A surface that mixes leucines and isoleucines with glutamates and lysines poses an awkward problem: a binder has to cover the oily side chains without stranding the charged ones away from water. The helical site considered here, on a DUF2089 domain-containing protein from Thermotogota, is such a surface.

The target sequence: MARIVSRCPVCDSHLIVTELSCPSCGTVIRGKFELEEFFRLTPEQINFLRIFIKSRGNLSEVQKELGISYPTARARLESIVRTLGYEAEEVSQEQKINEILEKLEKGEVSAEEALEQIRRLKEQ

The starting design, an 82-residue minibinder: SGEREAIRIIESSGMPKSARRLLVLLLMAVFVEGNGEEEEGEEESEDIALVIEALMERLRRHSHKYRRPLRRIFRIVDRARS

In silico complex, binder last:
């Protein structure tokens, strides 16, 4: 049985699932279902993730099993986190706070204005 | 009052204007919003922690010259937040 294809071979768009079938009873479920973010990972990234979970998050064990350096193992983990999209929202919020603080340092906004702008971020 | 003491330290320290503006914002976040205290265990504590981390990173540029006044101010802030 072949592995699922997550990307269109013509245009590289993310594929969706429109039909699932049960091999035991023949039930068919039709719809439009998104693939989970883990399907964005390459086979190499999936293999790394399997080892990481088996090691219960111990990168020293991962580096020994794969024969790579600790910095390389950490970089591969960070690449997986980015590919899954897990840091995007925190980075955006942190960037907005830093922009407000930069204006404050330059005197372009008052401390009161900076606080109000930060409060607006929190009320989203 | 701790806020008044922190302001006195800021005014007497000789810190550059950029640092003083950051510290005034820190004091406003800690004292004005909580009336001198901040509540523990609220969801807002994560957002305030991010602001404090960003402020600390920017204030680090001044820490080698102004270590003592900065330490005094942060002790006052920690006391107000507990």
């Amino acid at each position: 049985m072949a592995r699922i294809v997550s990307r269109c071979p013509v245009c590289d768009s993310h594929l969706i699932v429109t039909e699932l079938s049960c091999p035991s009873c023949g039930t068919v479920i039709r719809g439009k279902f998104e693939l989970e973010e883990f399907f964005r990972l390459t086979p190499e990234q999936i293999n790394f993730l399997r080892i990481f979970i088996k090691s219960r998050g111990n990168l020293s064990e991962v580096q020994k099993e794969l024969g790579i350096s600790y910095p390389t193992a950490r970089a591969r983990l960070e690449s997986i986190v980015r590919t899954l999209g897990y840091e995007a929202e925190e980075v955006s919020q942190e960037q907005k706070i830093n922009e407000i603080l930069e204006k404050l340092e330059k005197g372009e906004v008052s401390a009161e204005e900076a606080l109000e702008q930060i409060r607006r971020l929190k009320e989203q | 009052s701790g806020e008044r003491e922190a302001i006195r330290i800021i005014e007497s320290s000789g810190m550059p204007k950029s640092a003083r503006r950051l510290l005034v914002l820190l004091l406003m976040a800690v004292f004005v919003e909580g009336n001198g205290e901040e509540e523990e265990g609220e969801e807002e504590s994560e957002d305030i922690a991010l602001v404090i981390e960003a402020l600390m990173e920017r204030l680090r540029r001044h820490s080698h010259k102004y270590r003592r006044p900065l330490r005094r101010i942060f002790r006052i802030v920690d006391r107000a937040r507990s």

Every structure and every shift in binding below is computed, not measured. Each step changes the best design so far, called the parent. Residues numbered up to 82 in this account are the binder's, and higher numbers are the target's.

## Step 1: V51I and A54L

Both changes enlarge side chains on the binder's third helix, where Val51 rests on the target's Ile118 and Ala54 only grazes Ile97, Asn98 and Leu101. Predicted affinity rises sharply, and this becomes the parent.

Ile51 still meets Ile118, while Leu54 now packs against Glu94 and Ile97. The target's Glu105 trades a salt bridge with Arg61 for a hydrogen bond with His62. Filling the space at 54 is a plausible cause, though the changes are not tested separately.

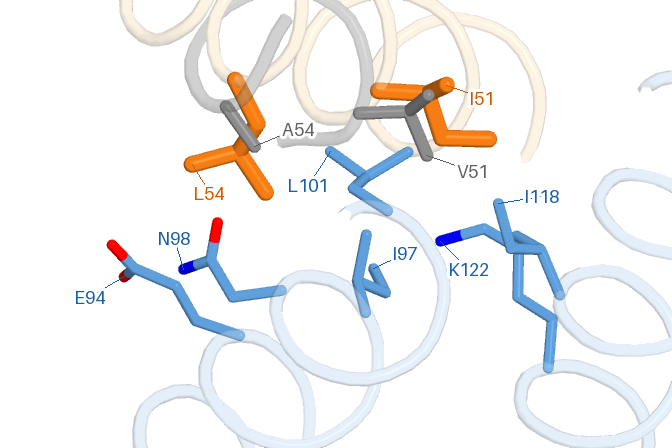
A54L and V51I near Glu94, Ile97 and Ile118, with old side chains gray, new ones orange and target residues blue. Each close-up shows one of several predicted models, with close polar atoms joined by dashes; only those that persist from model to model count as bonds in the text.

## Step 2: L25Y and I51A

Leu25, on the second helix, lies against the target's Leu104 and Leu115, and Ile51 against Ile118. The variant comes out far behind in the prediction, with no reliable bound arrangement. Tyrosine may be too bulky and polar for this patch, and alanine may leave Ile118 uncovered.

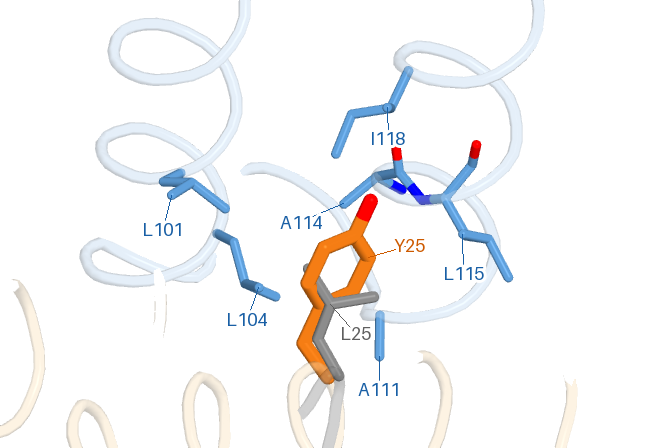
L25Y laid onto the parent's pose, near Leu104 and Leu115.

## Step 3: R21I and L54I

Arg21 touches the target's Leu104 and Gly107 and hydrogen-bonds to the backbone of Glu105; Leu54 covers Glu94 and Ile97. The pair is predicted to be very damaging, and no convincing pose emerges. Isoleucine's side chain cannot make that hydrogen bond, and its branch close to the backbone may fit poorly at either position.

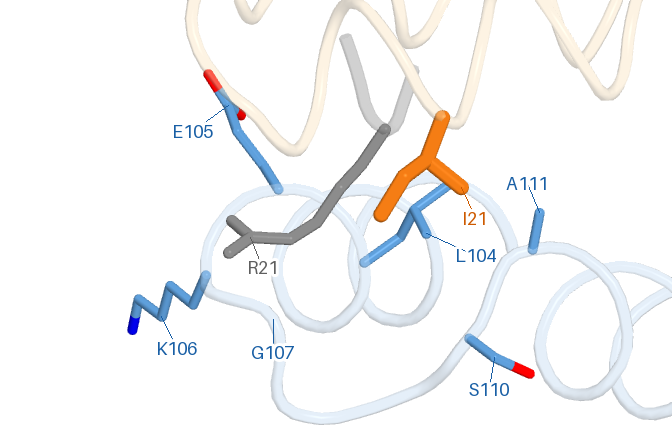
R21I on the parent's pose, beside Leu104, Glu105 and Gly107.

## Step 4: D47I and I51V

Asp47, on the third helix, forms a salt bridge with the target's Lys122. Ile51, against Ile118, returns to valine. This design comes out ahead in the prediction and is carried forward.

Ile47 packs against Ile118 and Leu121, and Val51 reaches both Ile97 and Ile118. The added nonpolar contact may outweigh the lost salt bridge, especially as the binder's Glu44 also engages Lys122.

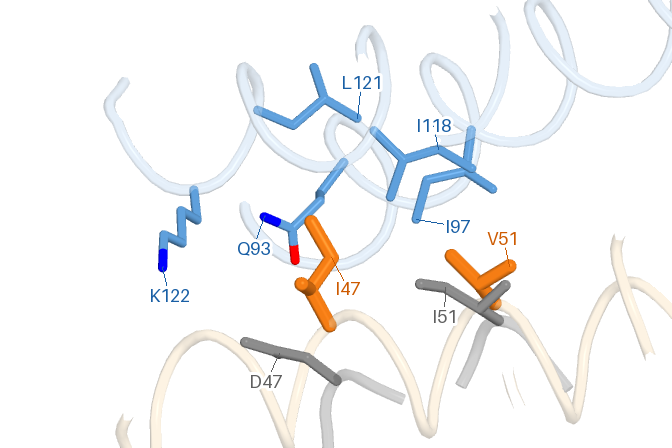
D47I and I51V among Ile97, Ile118, Leu121 and Lys122.

## Step 5: A29L, S63Y and H64P

Ala29 sits on the second helix, and Ser63 and His64 in a loop after the third. None has a steady target contact. Together the changes are predicted to be advantageous, and all three join the parent.

Tyr63 lies against the target's Glu105 and hydrogen-bonds to it, which may explain the gain. Leu29 just brushes Leu115. Pro64 makes no lasting contact, although it could stiffen the loop.

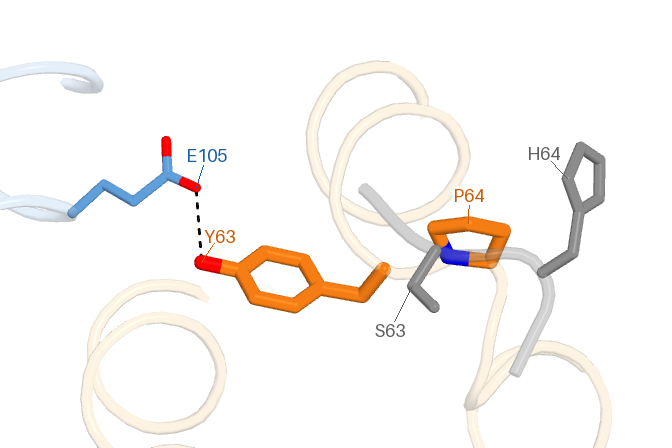
S63Y and H64P with the target's Glu105.

## Step 6: R21M and V24Y

Arg21 now hydrogen-bonds to the target backbone at Leu104 and Glu105, and Val24 rests on Ala111. Predicted affinity hardly moves, so the parent stays.

Met21 keeps the packing against Leu104 without the hydrogen bonds, and Tyr24 only skims Ala111. Those bonds may be dispensable, or new contacts, including a salt bridge from Glu33 to Lys122, may compensate.

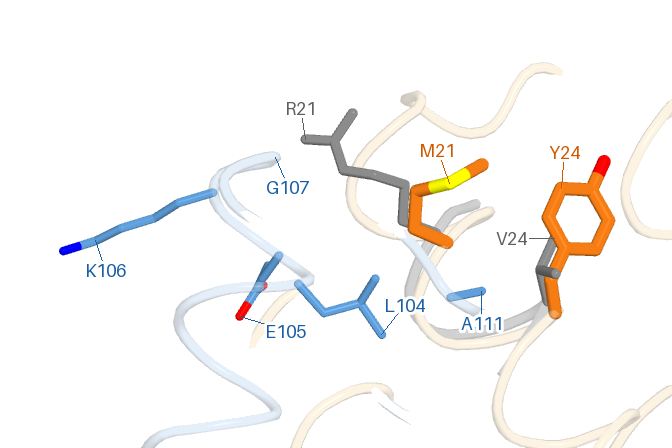
R21M and V24Y near Leu104, Glu105 and Ala111.

## Step 7: L29F and R58V

Leu29 is at the edge of the target's Leu115, while Arg58, on the third helix, lies across Leu101 and pairs with Glu105. Predicted affinity falls steeply, and the binder cannot be placed with confidence. Valine lacks arginine's reach and charge, and phenylalanine may crowd its neighbors; either could be responsible.

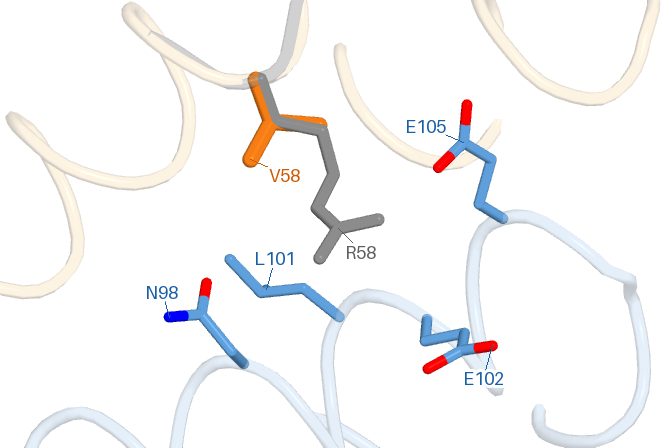
R58V overlaid on the parent's pose, near Leu101 and Glu105.

## Step 8: L25V, M28E and R58N

Leu25 touches the target's Leu104, Leu115 and Ile118; Met28 covers Ala111, Glu112 and Leu115; Arg58 holds Leu101 and Glu105. The trio is predicted to be tolerated, with no gain, and is not kept.

Val25 still finds Leu104 and Leu115 and adds Ala111. Glu28 retains only Leu115, and Asn58 scarcely reaches the target. New packing by Leu29 and Ser45 may offset the losses. In this setting, the Arg58 salt bridge appears replaceable.

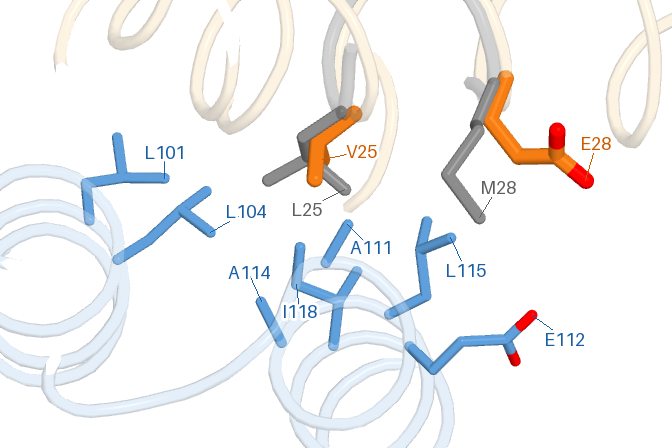
L25V and M28E facing Leu104, Ala111, Glu112 and Leu115.

## Step 9: M28W, I48D and R58W

Tryptophans replace Met28, over the target's Ala111, Glu112 and Leu115, and Arg58, by Leu101 and Glu105. Aspartate replaces Ile48, which lightly touches Ile118 and Lys122. The result lands far behind in the prediction.

The binder shifts: Trp28 keeps only Leu115, Trp58 meets Glu102, and Tyr63 loses its packing on Glu105. Asp48 gains a salt bridge with Lys122, but the large rings or the new charge probably disturb the overall fit.

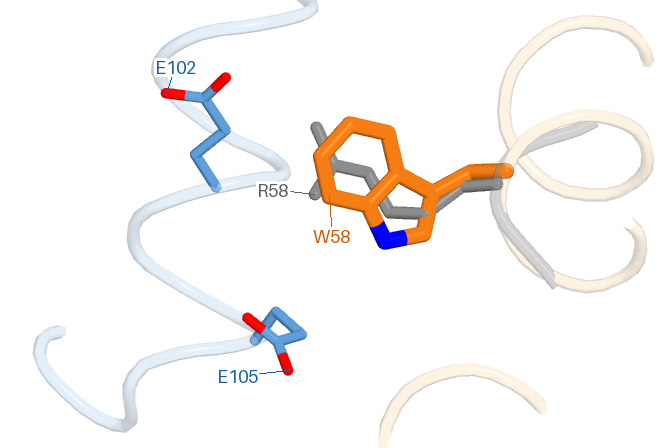
R58W near Glu102 and Glu105, with the parent laid onto the new pose.

## Step 10: V51N and L54P

Val51 spans the target's Ile97 and Ile118, and Leu54 meets Glu94 and Ile97. These changes are predicted to be severely damaging, leaving no dependable pose. Proline probably disrupts the third helix, while asparagine puts a polar group between two oily side chains.

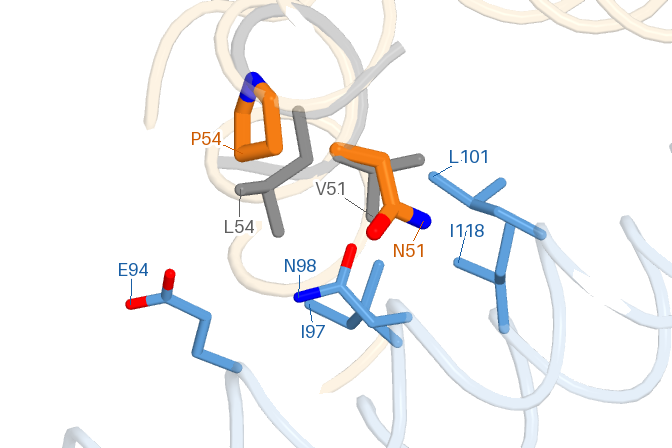
L54P and V51N on the parent's pose, facing Glu94, Ile97 and Ile118.

## Step 11: E44D, L55I and R58Q

Glu44 pairs with the target's Lys122 and Arg58 with Glu105, while Leu55 and Arg58 both cover Leu101. Predicted affinity falls a long way, and the pose becomes uncertain. Each swap looks modest, but together they may weaken salt bridges at both ends of the site and the packing between them.

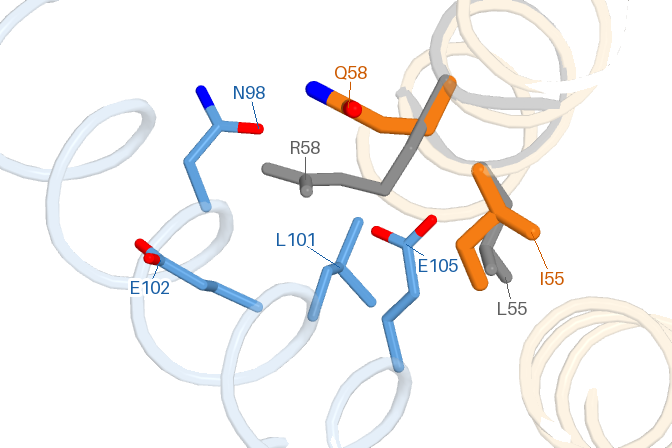
R58Q and L55I placed on the parent's pose, near Leu101 and Glu105.

## Step 12: A6V, I47D and E57S

In this parent, Ile47 leans on the target's Lys122. Ala6, on the first helix, and Glu57, on the third, have no steady partner across the interface. The variant comes out level in the prediction and is set aside.

Asp47 makes only glancing contact with Gln93 and Lys122. Isoleucine thus seems optional here, which cautions against crediting it alone for step 4.

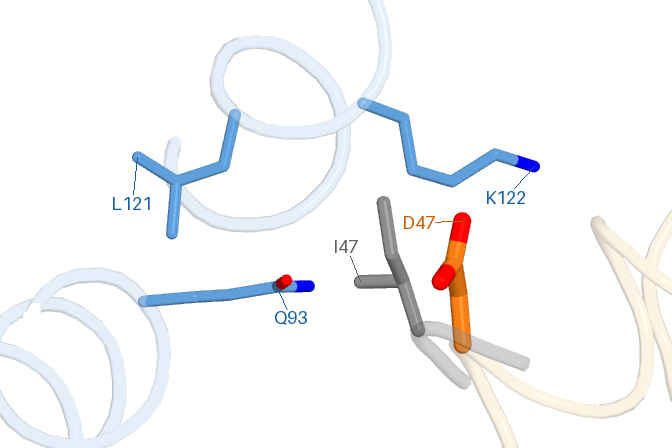
I47D beside Gln93, Leu121 and Lys122.

## Step 13: L54N and H62R

Leu54 packs against the target's Glu94 and Ile97, and His62 hydrogen-bonds to Glu105. The pair is predicted to be tolerated, without displacing the parent.

Asn54 keeps both packing partners and adds hydrogen bonds to Glu94 and Asn98. Arg62 forms salt bridges with Glu102 and Glu105. These extra polar contacts may only repay the cost of pulling the groups out of water.

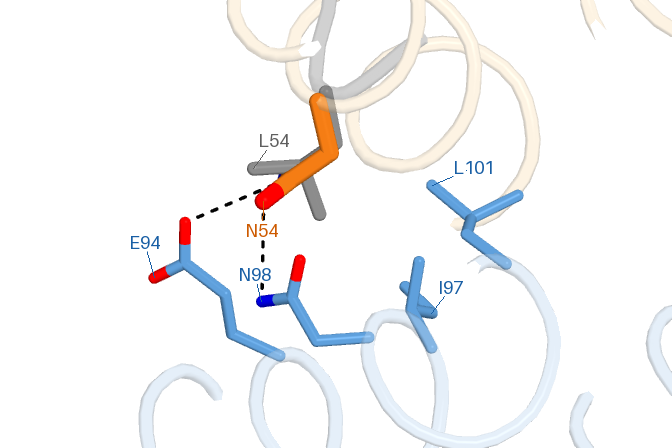
L54N with Glu94, Ile97 and Asn98.

## Step 14: S18T and R58L

Ser18, on the second helix, sits against the target's Glu105, which Arg58 also reaches across Leu101. The variant trails far behind in the prediction, with no trustworthy pose. Leucine offers the nearby glutamates no polar partner, and threonine's extra methyl may crowd Glu105.

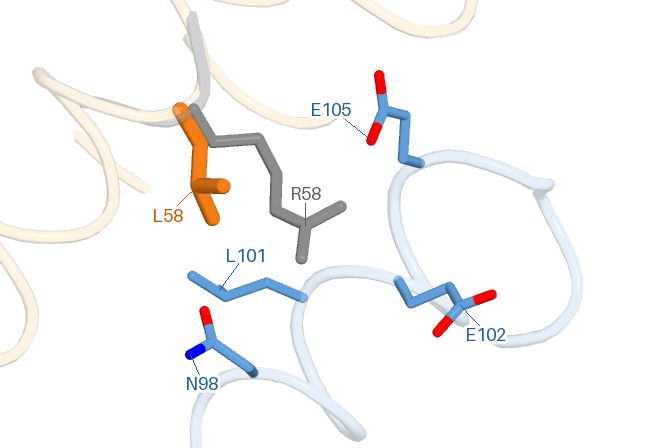
R58L on the parent's pose, among Leu101, Glu102 and Glu105.

## Step 15: L27A, M28Y and R58L

Leu27 has no stable target contact, Met28 covers the patch around Leu115, and Arg58 engages Leu101 and Glu105. Predicted affinity falls heavily, and there is no reliable complex to inspect. R58L is a suspect shared with step 14, but tyrosine's bulk or looser packing within the binder could contribute.

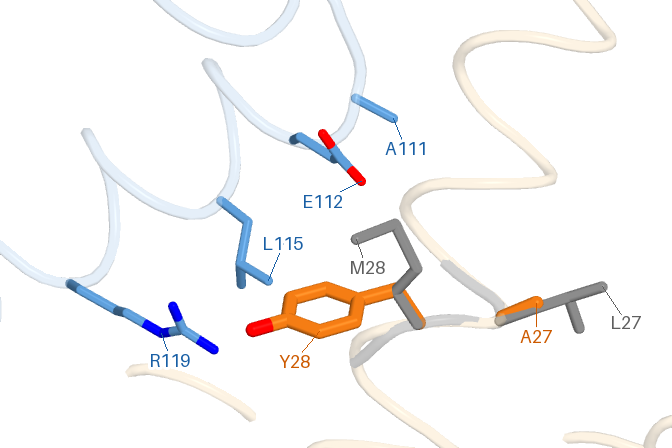
M28Y and L27A overlaid on the parent's pose, near Ala111, Glu112 and Leu115.

## Step 16: R21I, R58Q and Y63W

All three old residues bond to the target's Glu105: Arg21 to its backbone, Arg58 through a salt bridge and Tyr63 through a hydrogen bond. Replacing them is predicted to be highly damaging, and no clear pose results. Disturbing so many partners of one glutamate probably leaves too little to compensate.

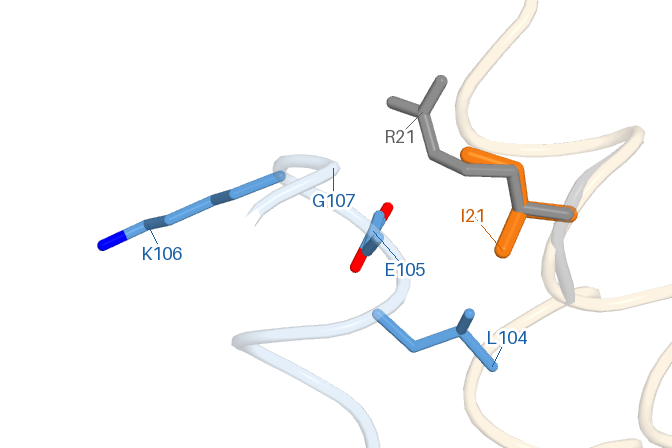
R21I set on the parent's pose, next to Leu104, Glu105 and Gly107.

## Step 17: M28L, V51T and R58L

Met28 lies over the target's Ala111, Glu112 and Leu115, Val51 between Ile97 and Ile118, and Arg58 by Leu101 and Glu105. This variant comes out far behind in the prediction, its placement unresolved. Leucine at 58 may again be costly, as may a threonine hydroxyl in a nonpolar spot.

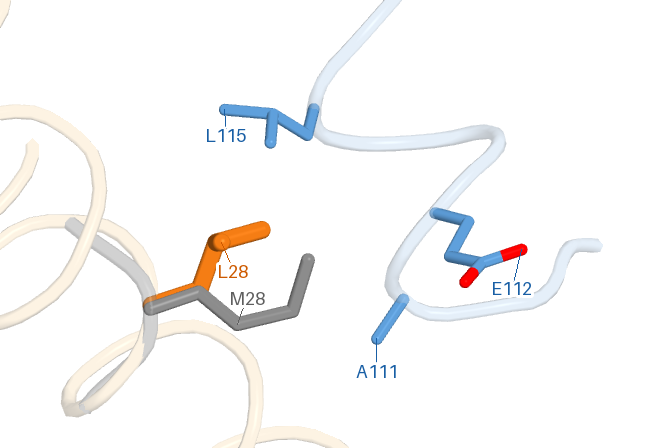
M28L on the parent's pose, facing Ala111, Glu112 and Leu115.

## What this target wants

The best design overall is the one from step 5: SGEREAIRIIESSGMPKSARRLLVLLLMLVFVEGNGEEEEGEEESEIIALVIELLMERLRRHYPKYRRPLRRIFRIVDRARS

It carries A29L, D47I, A54L, S63Y and H64P. Its modelled interface is confident, and its predicted affinity is far above that of the start.

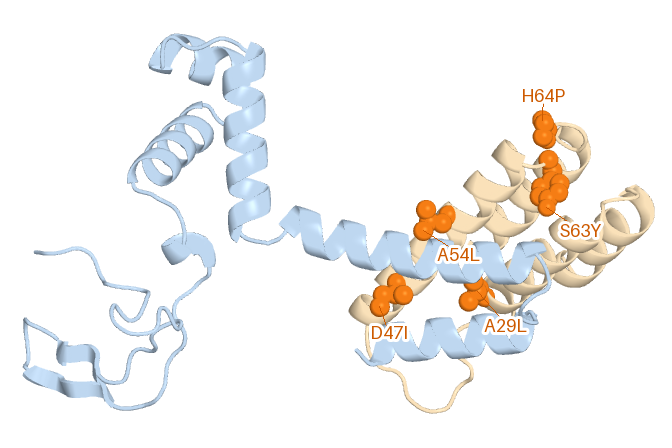
The final complex, with the target pale blue, the binder pale orange and side chains that differ from the start as orange spheres.

The predictions favor medium-sized nonpolar side chains over the target's Ile97, Leu101, Leu104, Leu115 and Ile118. The binder supplies Leu22, Leu25 and Met28 from one helix, and Leu50, Val51, Leu54 and Leu55 from the next. There is some latitude: variants containing Val25 and Glu28, Asp47, or Asn54 hold level.

Around that core, they favor polar partners for the target's charges: Glu44 for Lys122, and Arg58, His62 and Tyr63 for Glu105, with Arg21 on the adjoining backbone. Arginine is the safest choice at 58, where only the asparagine variant keeps pace, and position 21 seems to suit a long, flexible side chain.

They disfavor combinations with large rings at 25 or 28, isoleucine at 21, alanine or polar groups at 51, proline at 54, or nonpolar residues or glutamine at 58. Because every step makes several changes, these warnings apply more firmly to the combinations than to any single residue.